# Mutating a helical minibinder against a DUF7674 family protein

The target is a DUF7674 family protein from Flavobacteriaceae, possibly a single domain of it.

Target sequence: MEYIGNGTYIPSLAAITEMTKQTAFDFYTSLEKQFPKIKKLQILKGIDLEEDGFENSGIMTKLAEELTQFVLDGELQEAIQFMNNVEEAFNSSEDTVTNYLYTDFLVTIMEQKKKPREYLKSIMGIKTKEHYKNLFSFYREIDV

Starting binder, 64 residues: MSREETLKYIDIFVNNIPIRIEYLIRRLEEAPEDEREDIIEKIEDAIEIYARFVKKALRELAKR

Predicted complex (target, then binder):
Amino acid sequence: MEYIGNGTYIPSLAAITEMTKQTAFDFYTSLEKQFPKIKKLQILKGIDLEEDGFENSGIMTKLAEELTQFVLDGELQEAIQFMNNVEEAFNSSEDTVTNYLYTDFLVTIMEQKKKPREYLKSIMGIKTKEHYKNLFSFYREIDV
Amino acid sequence: MSREETLKYIDIFVNNIPIRIEYLIRRLEEAPEDEREDIIEKIEDAIEIYARFVKKALRELAKR
């Protein structure tokens, strides 16, 4: 509980934040709001994320592919901004989001051609890079 | 990486890898001919990484 100086007490920001972790829908919606190219993919069309975890696998794969395309198209500031959203998701999202970021998003980045892959690695935030490094130790190390 | 972290990653992948493989198979069925070999490689990689996680889990469980 925090006192806000006008005679009102509210739950602390930490308690509120802990209760309202970022959902997969929140994460994807935030990306669509920030990136017109992501919105054009229509990743949420006809999908019920509450009932079907399967769709998260496809969505995360598509997001990693489009992020790679940002790099290939020379949209490097957009790629950095996108990767910042991923870093924030690792810090504050539900396990569903972070689990599919491991199994589909990061794995898809590992599968990209060396040049865009190395650039994407270079713009990862601290937590994202730590997860990528740990995952890489288990993943097949054959370059394309 | 600690034993606990390793087992946590293995659990995540054991639950999700079959889902990823199913997605990739559906994508393969709909893919243009010039994309199919790349998708097959992704499926093969998913199978291989699954095997590596399971093998590593077995070795971790065998430690005392």

The binder lays two helices across a mostly helical surface. Along helix 1, Tyr9, Ile12, Phe13 and Asn16 meet the target's Asn99–Thr103 stretch, with Tyr9 and Phe13 also reaching its His131–Leu135 stretch. Binder Arg20 and Arg27 pair with target carboxylates, while Ile19, Glu22 and Arg26 rest against target Phe54. Helix 2 runs past the target's Glu111, Phe138 and Tyr139.

Every structure and binding outcome here comes from computation, and nothing has been measured. Each design is compared with the working design, the best so far, which is replaced only when binding is predicted to improve.

## 1. M1Y and Y23H

When M1Y and Y23H are introduced into the working design, predicted binding is weakened. The binder's N-terminal Met1 lies against target Asn134 and Phe138, whereas tyrosine finds no lasting contact. Binder His23 keeps the old packing on target Gly58 and Thr61 and adds Phe54. Losing the flexible methionine is a plausible cause, though neither mutation is tested alone.

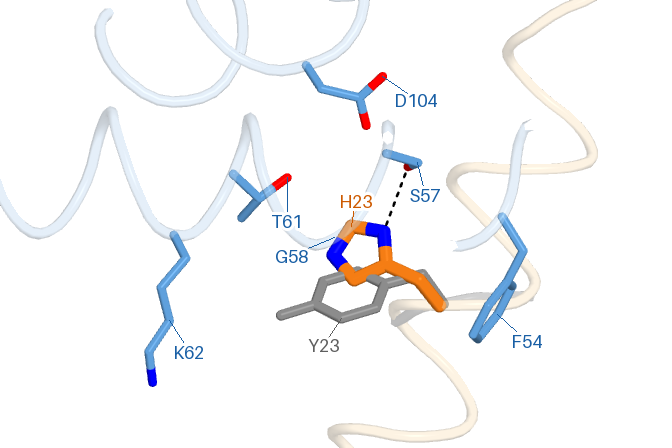
Y23H near target Phe54, Gly58 and Thr61, with the old side chain gray, the new one orange and target residues blue. Here and below, any dashes link polar atoms that lie close in one sampled model; the text counts only contacts that most of the models share.

## 2. R27K and R52T

The R27K/R52T variant, set against the working design, is predicted to be a weaker binder. It has no reliable pose. Binder Arg27 ordinarily forms a salt bridge with target Glu65, and Arg52 hydrogen-bonds to the backbone of target Tyr139. Lysine keeps the charge with less reach, and threonine is short and β-branched; either might be responsible.

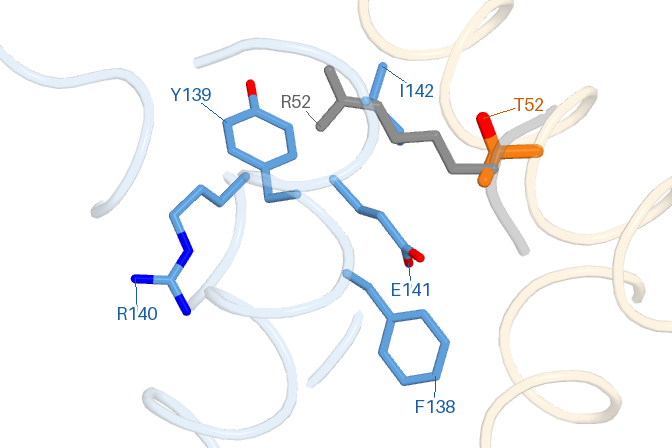
R52T beside target Phe138, Tyr139 and Glu141.

## 3. E22G and R52L

It would seem that E22G and R52L leave predicted affinity about where it was. Binder Gly22 only grazes target Phe54, and Leu52 trades the backbone hydrogen bond for packing on target Glu141. Binder Arg26 gains a salt bridge to target Asp52, and Tyr23 reaches target Ser57. Both original side chains look dispensable, perhaps because these new contacts compensate.

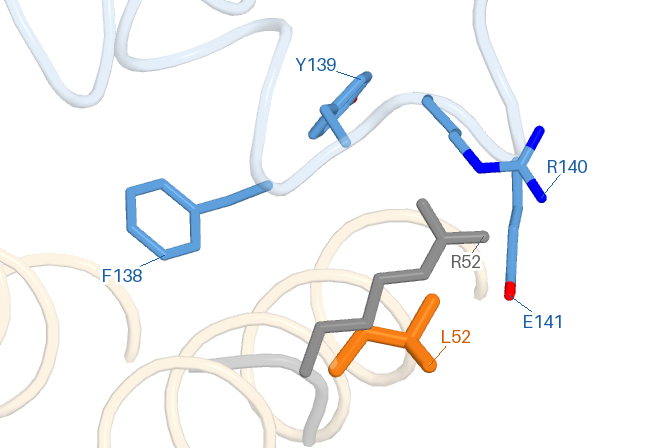
R52L beside target Tyr139, Arg140 and Glu141.

## 4. I12E and E22Y

Should I12E and E22Y be made, recognition of the target is expected to deteriorate sharply. The model cannot place this binder with confidence. Binder Ile12 normally packs on target Asn99, and a charge there may be costly to shield from water. A bulky tyrosine next to target Phe54 could also interfere.

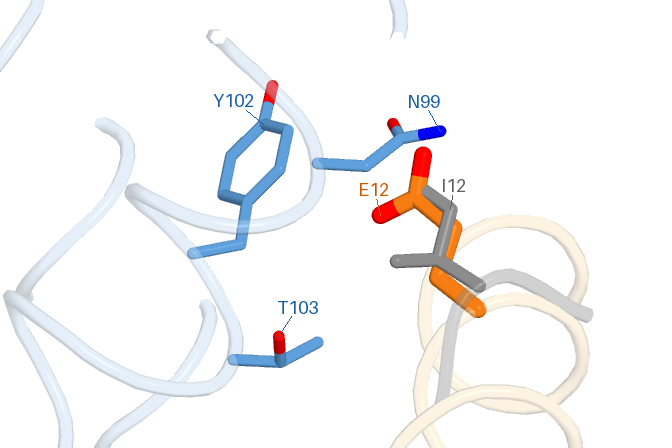
I12E near target Asn99, Tyr102 and Thr103.

## 5. Y23V and R26Q

The modelled interaction between the target and the Y23V/R26Q variant is essentially unaffected. Binder Val23 packs on target Phe54, Ser57 and Gly58, giving up the tyrosine's contact with Thr61. Binder Gln26 still meets Phe54, although Ile19 no longer does. This end of the interface apparently accepts several packing arrangements.

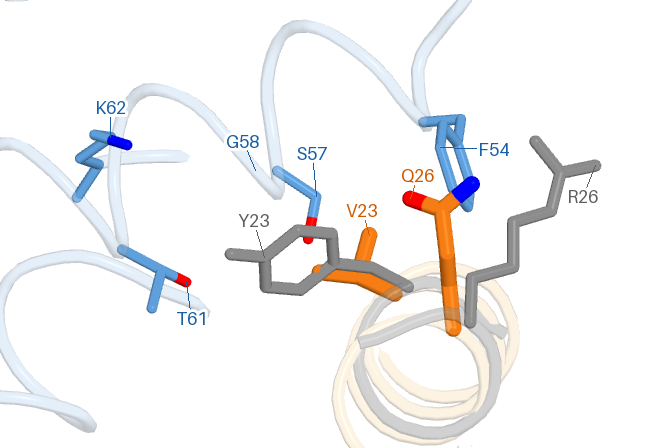
Y23V and R26Q with target Phe54, Ser57, Gly58 and Thr61.

## 6. Y9M and I19E

With Y9M and I19E, predicted binding holds steady. Binder Met9 loses the hydrogen bond to target His131 but stays on Tyr102 and Asn134 and reaches Phe138. Binder Glu19 still packs on target Phe54, adds Gly53 and hydrogen-bonds to Tyr100. The gains may simply offset the loss.

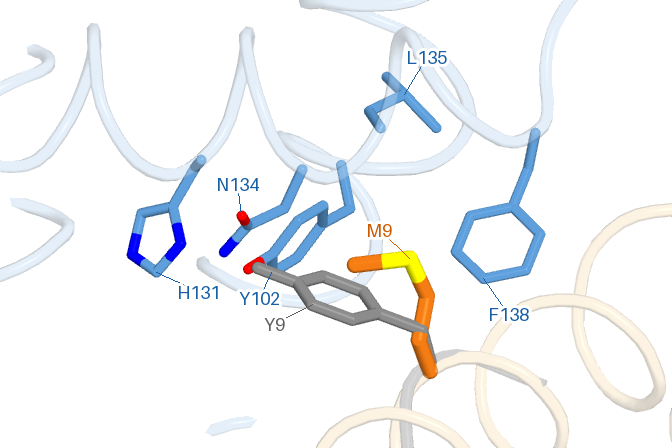
Y9M among target Tyr102, His131, Asn134 and Phe138.

## 7. N16V and E22P

When N16V and E22P are introduced, predicted binding is greatly weakened. No dependable pose emerges. Valine cannot make the side-chain hydrogen bond that binder Asn16 offers target Thr103. Proline at binder position 22 lacks a backbone NH and may kink helix 1, so either mutation could do the damage.

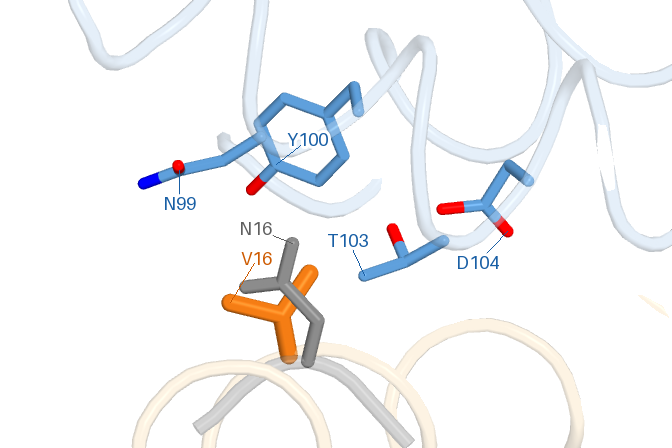
N16V near target Tyr100, Thr103 and Asp104.

## 8. F13T and R27Y

The F13T/R27Y variant is computed to bind more weakly than the working design. Binder Phe13 fills the space between target Tyr102, Thr103 and Leu135, while the small threonine only brushes the first two. Binder Tyr27 loses the salt bridge to target Glu65 and makes no stable contact in its place. Both losses probably matter.

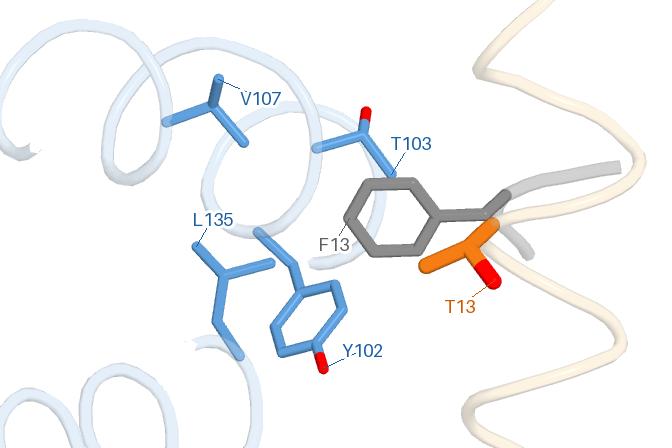
F13T with target Tyr102, Thr103 and Leu135.

## 9. N16W and R20H

It would seem that N16W and R20H leave predicted affinity much lower. The binder's placement becomes uncertain. Binder Arg20 normally bridges target Asp104 and Glu111 and hydrogen-bonds to Thr61, a span that a short, mostly neutral histidine is unlikely to cover. Tryptophan may also be too large for binder Asn16's place against target Tyr100 and Thr103.

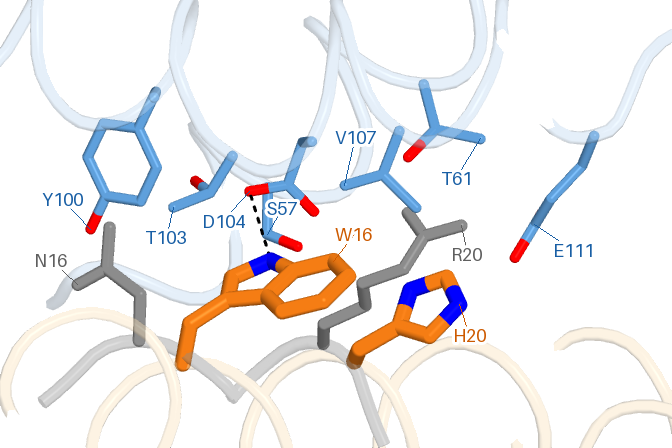
N16W and R20H near target Tyr100, Thr103, Asp104 and Glu111.

## 10. N16T and E22S

Should N16T and E22S be made, recognition is expected to deteriorate. Binder Thr16 keeps the hydrogen bond and packing with target Thr103 but no longer touches Tyr100. Binder Ser22 still meets target Phe54. Since glycine is tolerated at position 22 in design 3, the likelier cause is position 16, where a hydrogen bond alone seems insufficient.

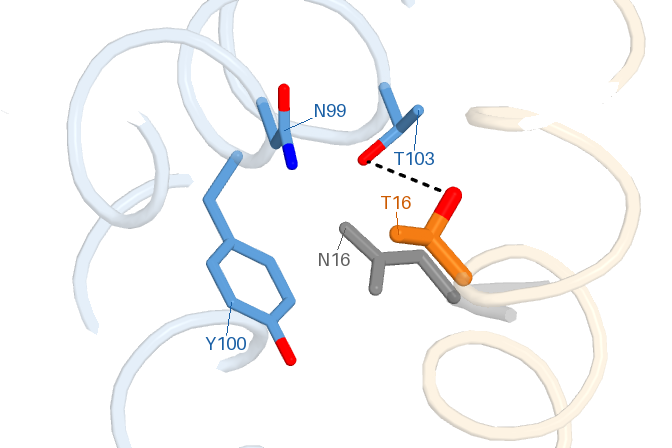
N16T beside target Asn99, Tyr100 and Thr103.

## 11. R27Y and E29A

The predicted interaction between the target and the R27Y/E29A variant suffers greatly. There is no trustworthy pose. Binder Glu29 has no regular target contact to lose, which points toward Arg27 and its salt bridge with target Glu65. The contacts do not explain why the drop exceeds that of design 8, which also carries R27Y.

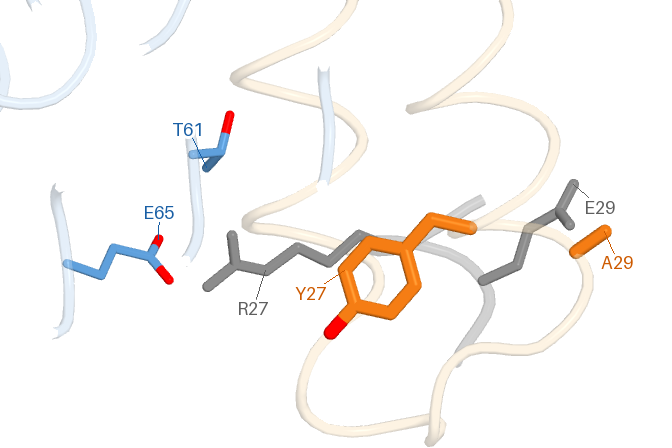
R27Y and E29A, with target Thr61 and Glu65.

## 12. R26D and E48G

With R26D and E48G, modelled binding holds steady. Binder Asp26 packs on target Phe54 as the arginine does, despite the reversed charge, while binder Ile19 slips off that ring. Binder position 48 makes no sustained target contact with either residue. Charge seems to matter little at these positions.

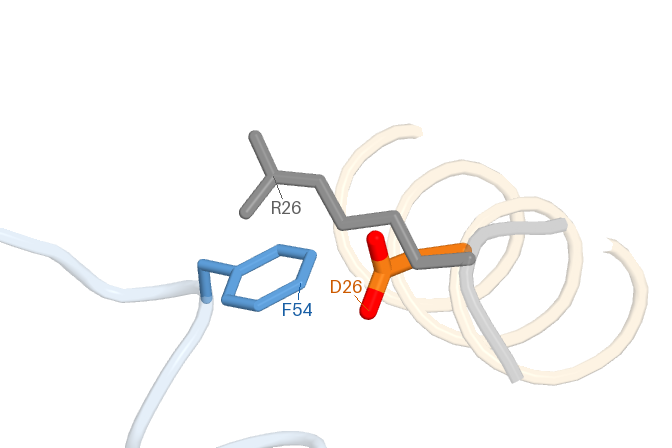
R26D next to target Phe54.

## 13. R20Q and Y23I

When R20Q and Y23I are introduced, predicted binding is severely weakened. The binder has no well-defined pose. Glutamine at binder position 20 can hydrogen-bond but cannot form salt bridges with target Asp104 and Glu111. Position 23 accepts the similar valine in design 5, so the missing arginine is the stronger suspect.

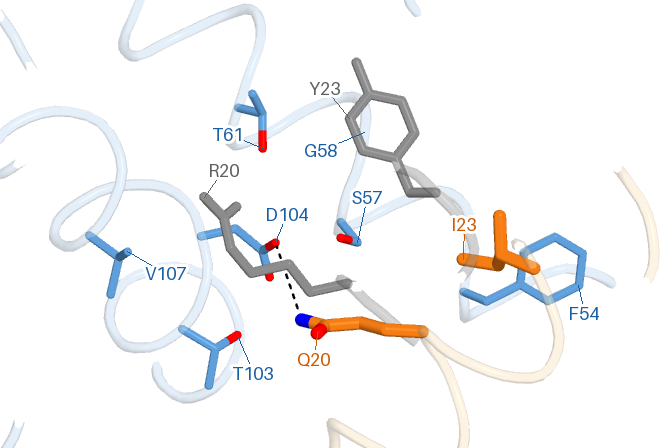
R20Q and Y23I near target Phe54, Gly58, Thr61 and Asp104.

## 14. M1V and R20W

The M1V/R20W variant, set against the working design, is predicted to be a far weaker binder. Again the pose is unresolved. Tryptophan would put a large, uncharged ring beside target Asp104 and Glu111, and valine shortens the binder side chain that meets target Asn134 and Phe138. The shared result of designs 9, 13 and 14 implicates binder Arg20, although each carries a second mutation.

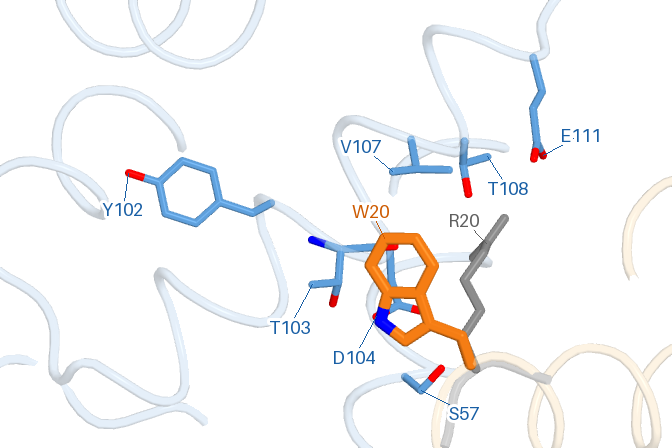
R20W laid onto the earlier design's pose, near target Asp104, Thr108 and Glu111.

## 15. D45I and E48G

It would seem that D45I and E48G leave predicted affinity higher. Binder Asp45 sits close to the like-charged target Glu111; isoleucine removes that pairing and packs on Glu111 and Tyr139. Binder Tyr9 also gains target Leu135. Gly48 stays clear of the target and brings no evident gain in design 12, so D45I is the likelier source. Both mutations enter the working design.

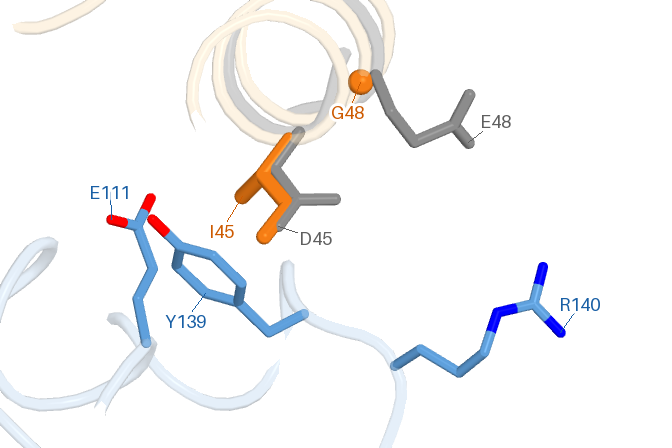
D45I and E48G, with target Glu111, Tyr139 and Arg140.

## 16. I12V and K56L

Should I12V and K56L be made, recognition is expected to improve greatly. The mutated positions keep their partners: target Asn99 and Tyr102 for binder Val12, and target Phe138 for Leu56. Leucine may suit that aromatic ring better than a charged lysine, and the smaller valine may let helix 1 settle. Consistent with this, binder Tyr9 gains a hydrogen bond to target Asn134, and Glu22 and Tyr23 gain packing on target Phe54. Their shares cannot be separated, and both mutations are carried forward.

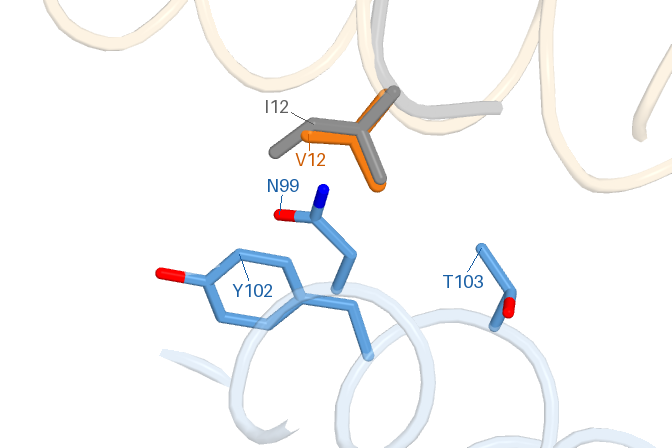
I12V against target Asn99, Tyr102 and Thr103.

## 17. K8M and K42R

The predicted interaction between the target and the K8M/K42R variant benefits. Binder Lys8 only skims target Asp95 and Tyr102, whereas methionine packs on the Tyr102 ring. Binder Arg42 keeps the lysine's salt bridge to target Glu111 and adds one to Glu65, presumably thanks to its broad guanidinium group. Either could help, and both join the working design.

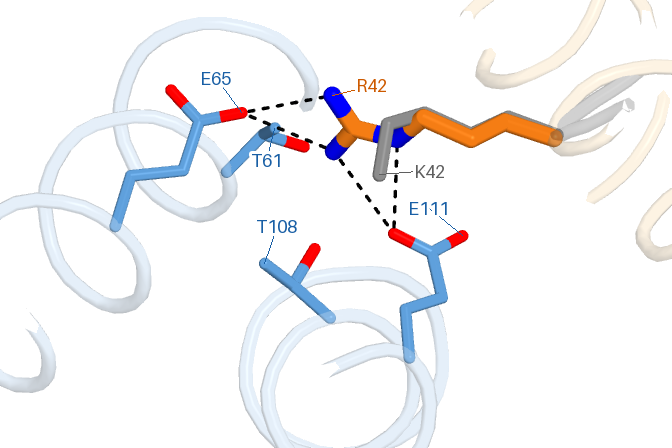
K42R with target Glu65, Thr108 and Glu111.

## 18. R42Y and L56I

With R42Y and L56I, predicted binding weakens sharply. Binder Tyr42 still packs on target Glu111, but the salt bridges to Glu65 and Glu111 are gone. Binder Ile56 stays on target Phe138, and Phe13 gains target Val107. The lost charge is the more apparent cause, though β-branching at position 56 may contribute.

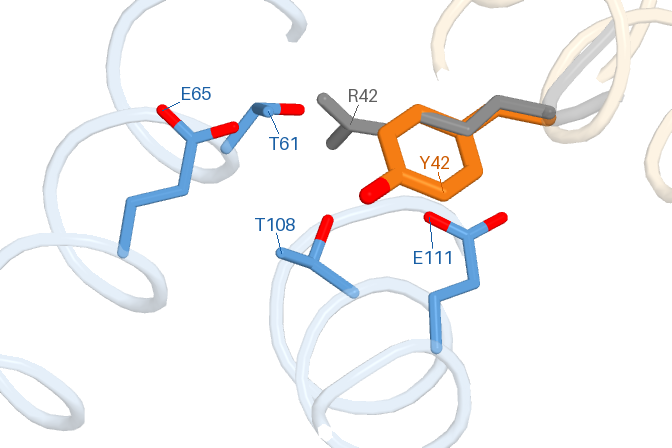
R42Y with target Thr61, Glu65 and Glu111.

## 19. R26D and I49L

When R26D and I49L are introduced, predicted binding is left essentially unchanged. Binder Asp26 again rests on target Phe54 while Ile19 shifts to target Gly53. Binder Leu49 keeps target Val107 and exchanges Tyr139 for Phe138 and Ile142, and binder Arg52 loses its hydrogen bond to the Phe138 backbone. The patch seems to accept either aliphatic shape, and neither mutation is kept.

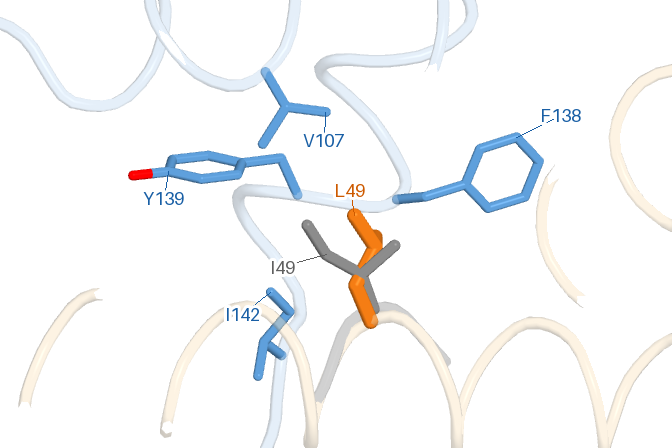
I49L among target Val107, Phe138, Tyr139 and Ile142.

## The final design

Design 17 is the best overall, carrying K8M, I12V, K42R, D45I, E48G and K56L. It is predicted to bind far better than the starting design, with a confidently modelled interface.

Final sequence: MSREETLMYIDVFVNNIPIRIEYLIRRLEEAPEDEREDIIERIEIAIGIYARFVKLALRELAKR

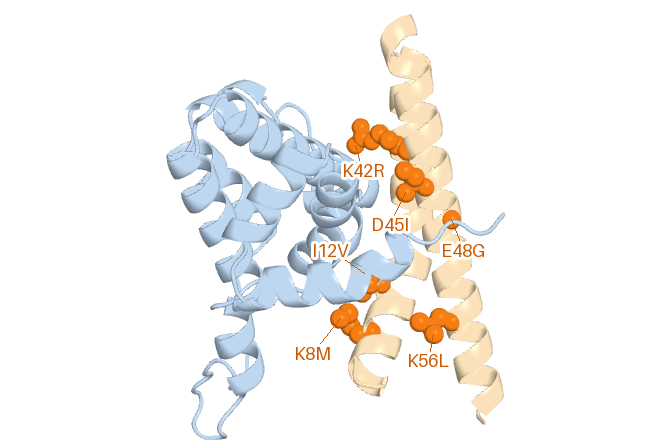
The final complex, with the target pale blue, the binder pale orange and side chains that differ from the start as orange spheres.

## What this target wants from a binder

Because the mutations come in pairs, preferences at single positions are inferences. The predictions favor positive charge facing the target's Glu65, Asp104 and Glu111, supplied by arginines at binder positions 20, 27 and 42. They disfavor neutral replacements there, and an acid at position 45, where isoleucine does well.

They also favor nonpolar packing around target Tyr102, Leu135, Phe138 and Tyr139: methionines at binder positions 1 and 8, valine at 12, phenylalanine at 13, isoleucine or leucine at 49, and leucine at 56. Binder position 16, against target Tyr100 and Thr103, does best as asparagine.

Binder positions 19, 22, 23 and 26, around target Phe54, leave more freedom, as do 9, 48 and 52. The modelled results argue against a charge at position 12, a small side chain at 13, a bulky one at 16 and proline in the middle of helix 1.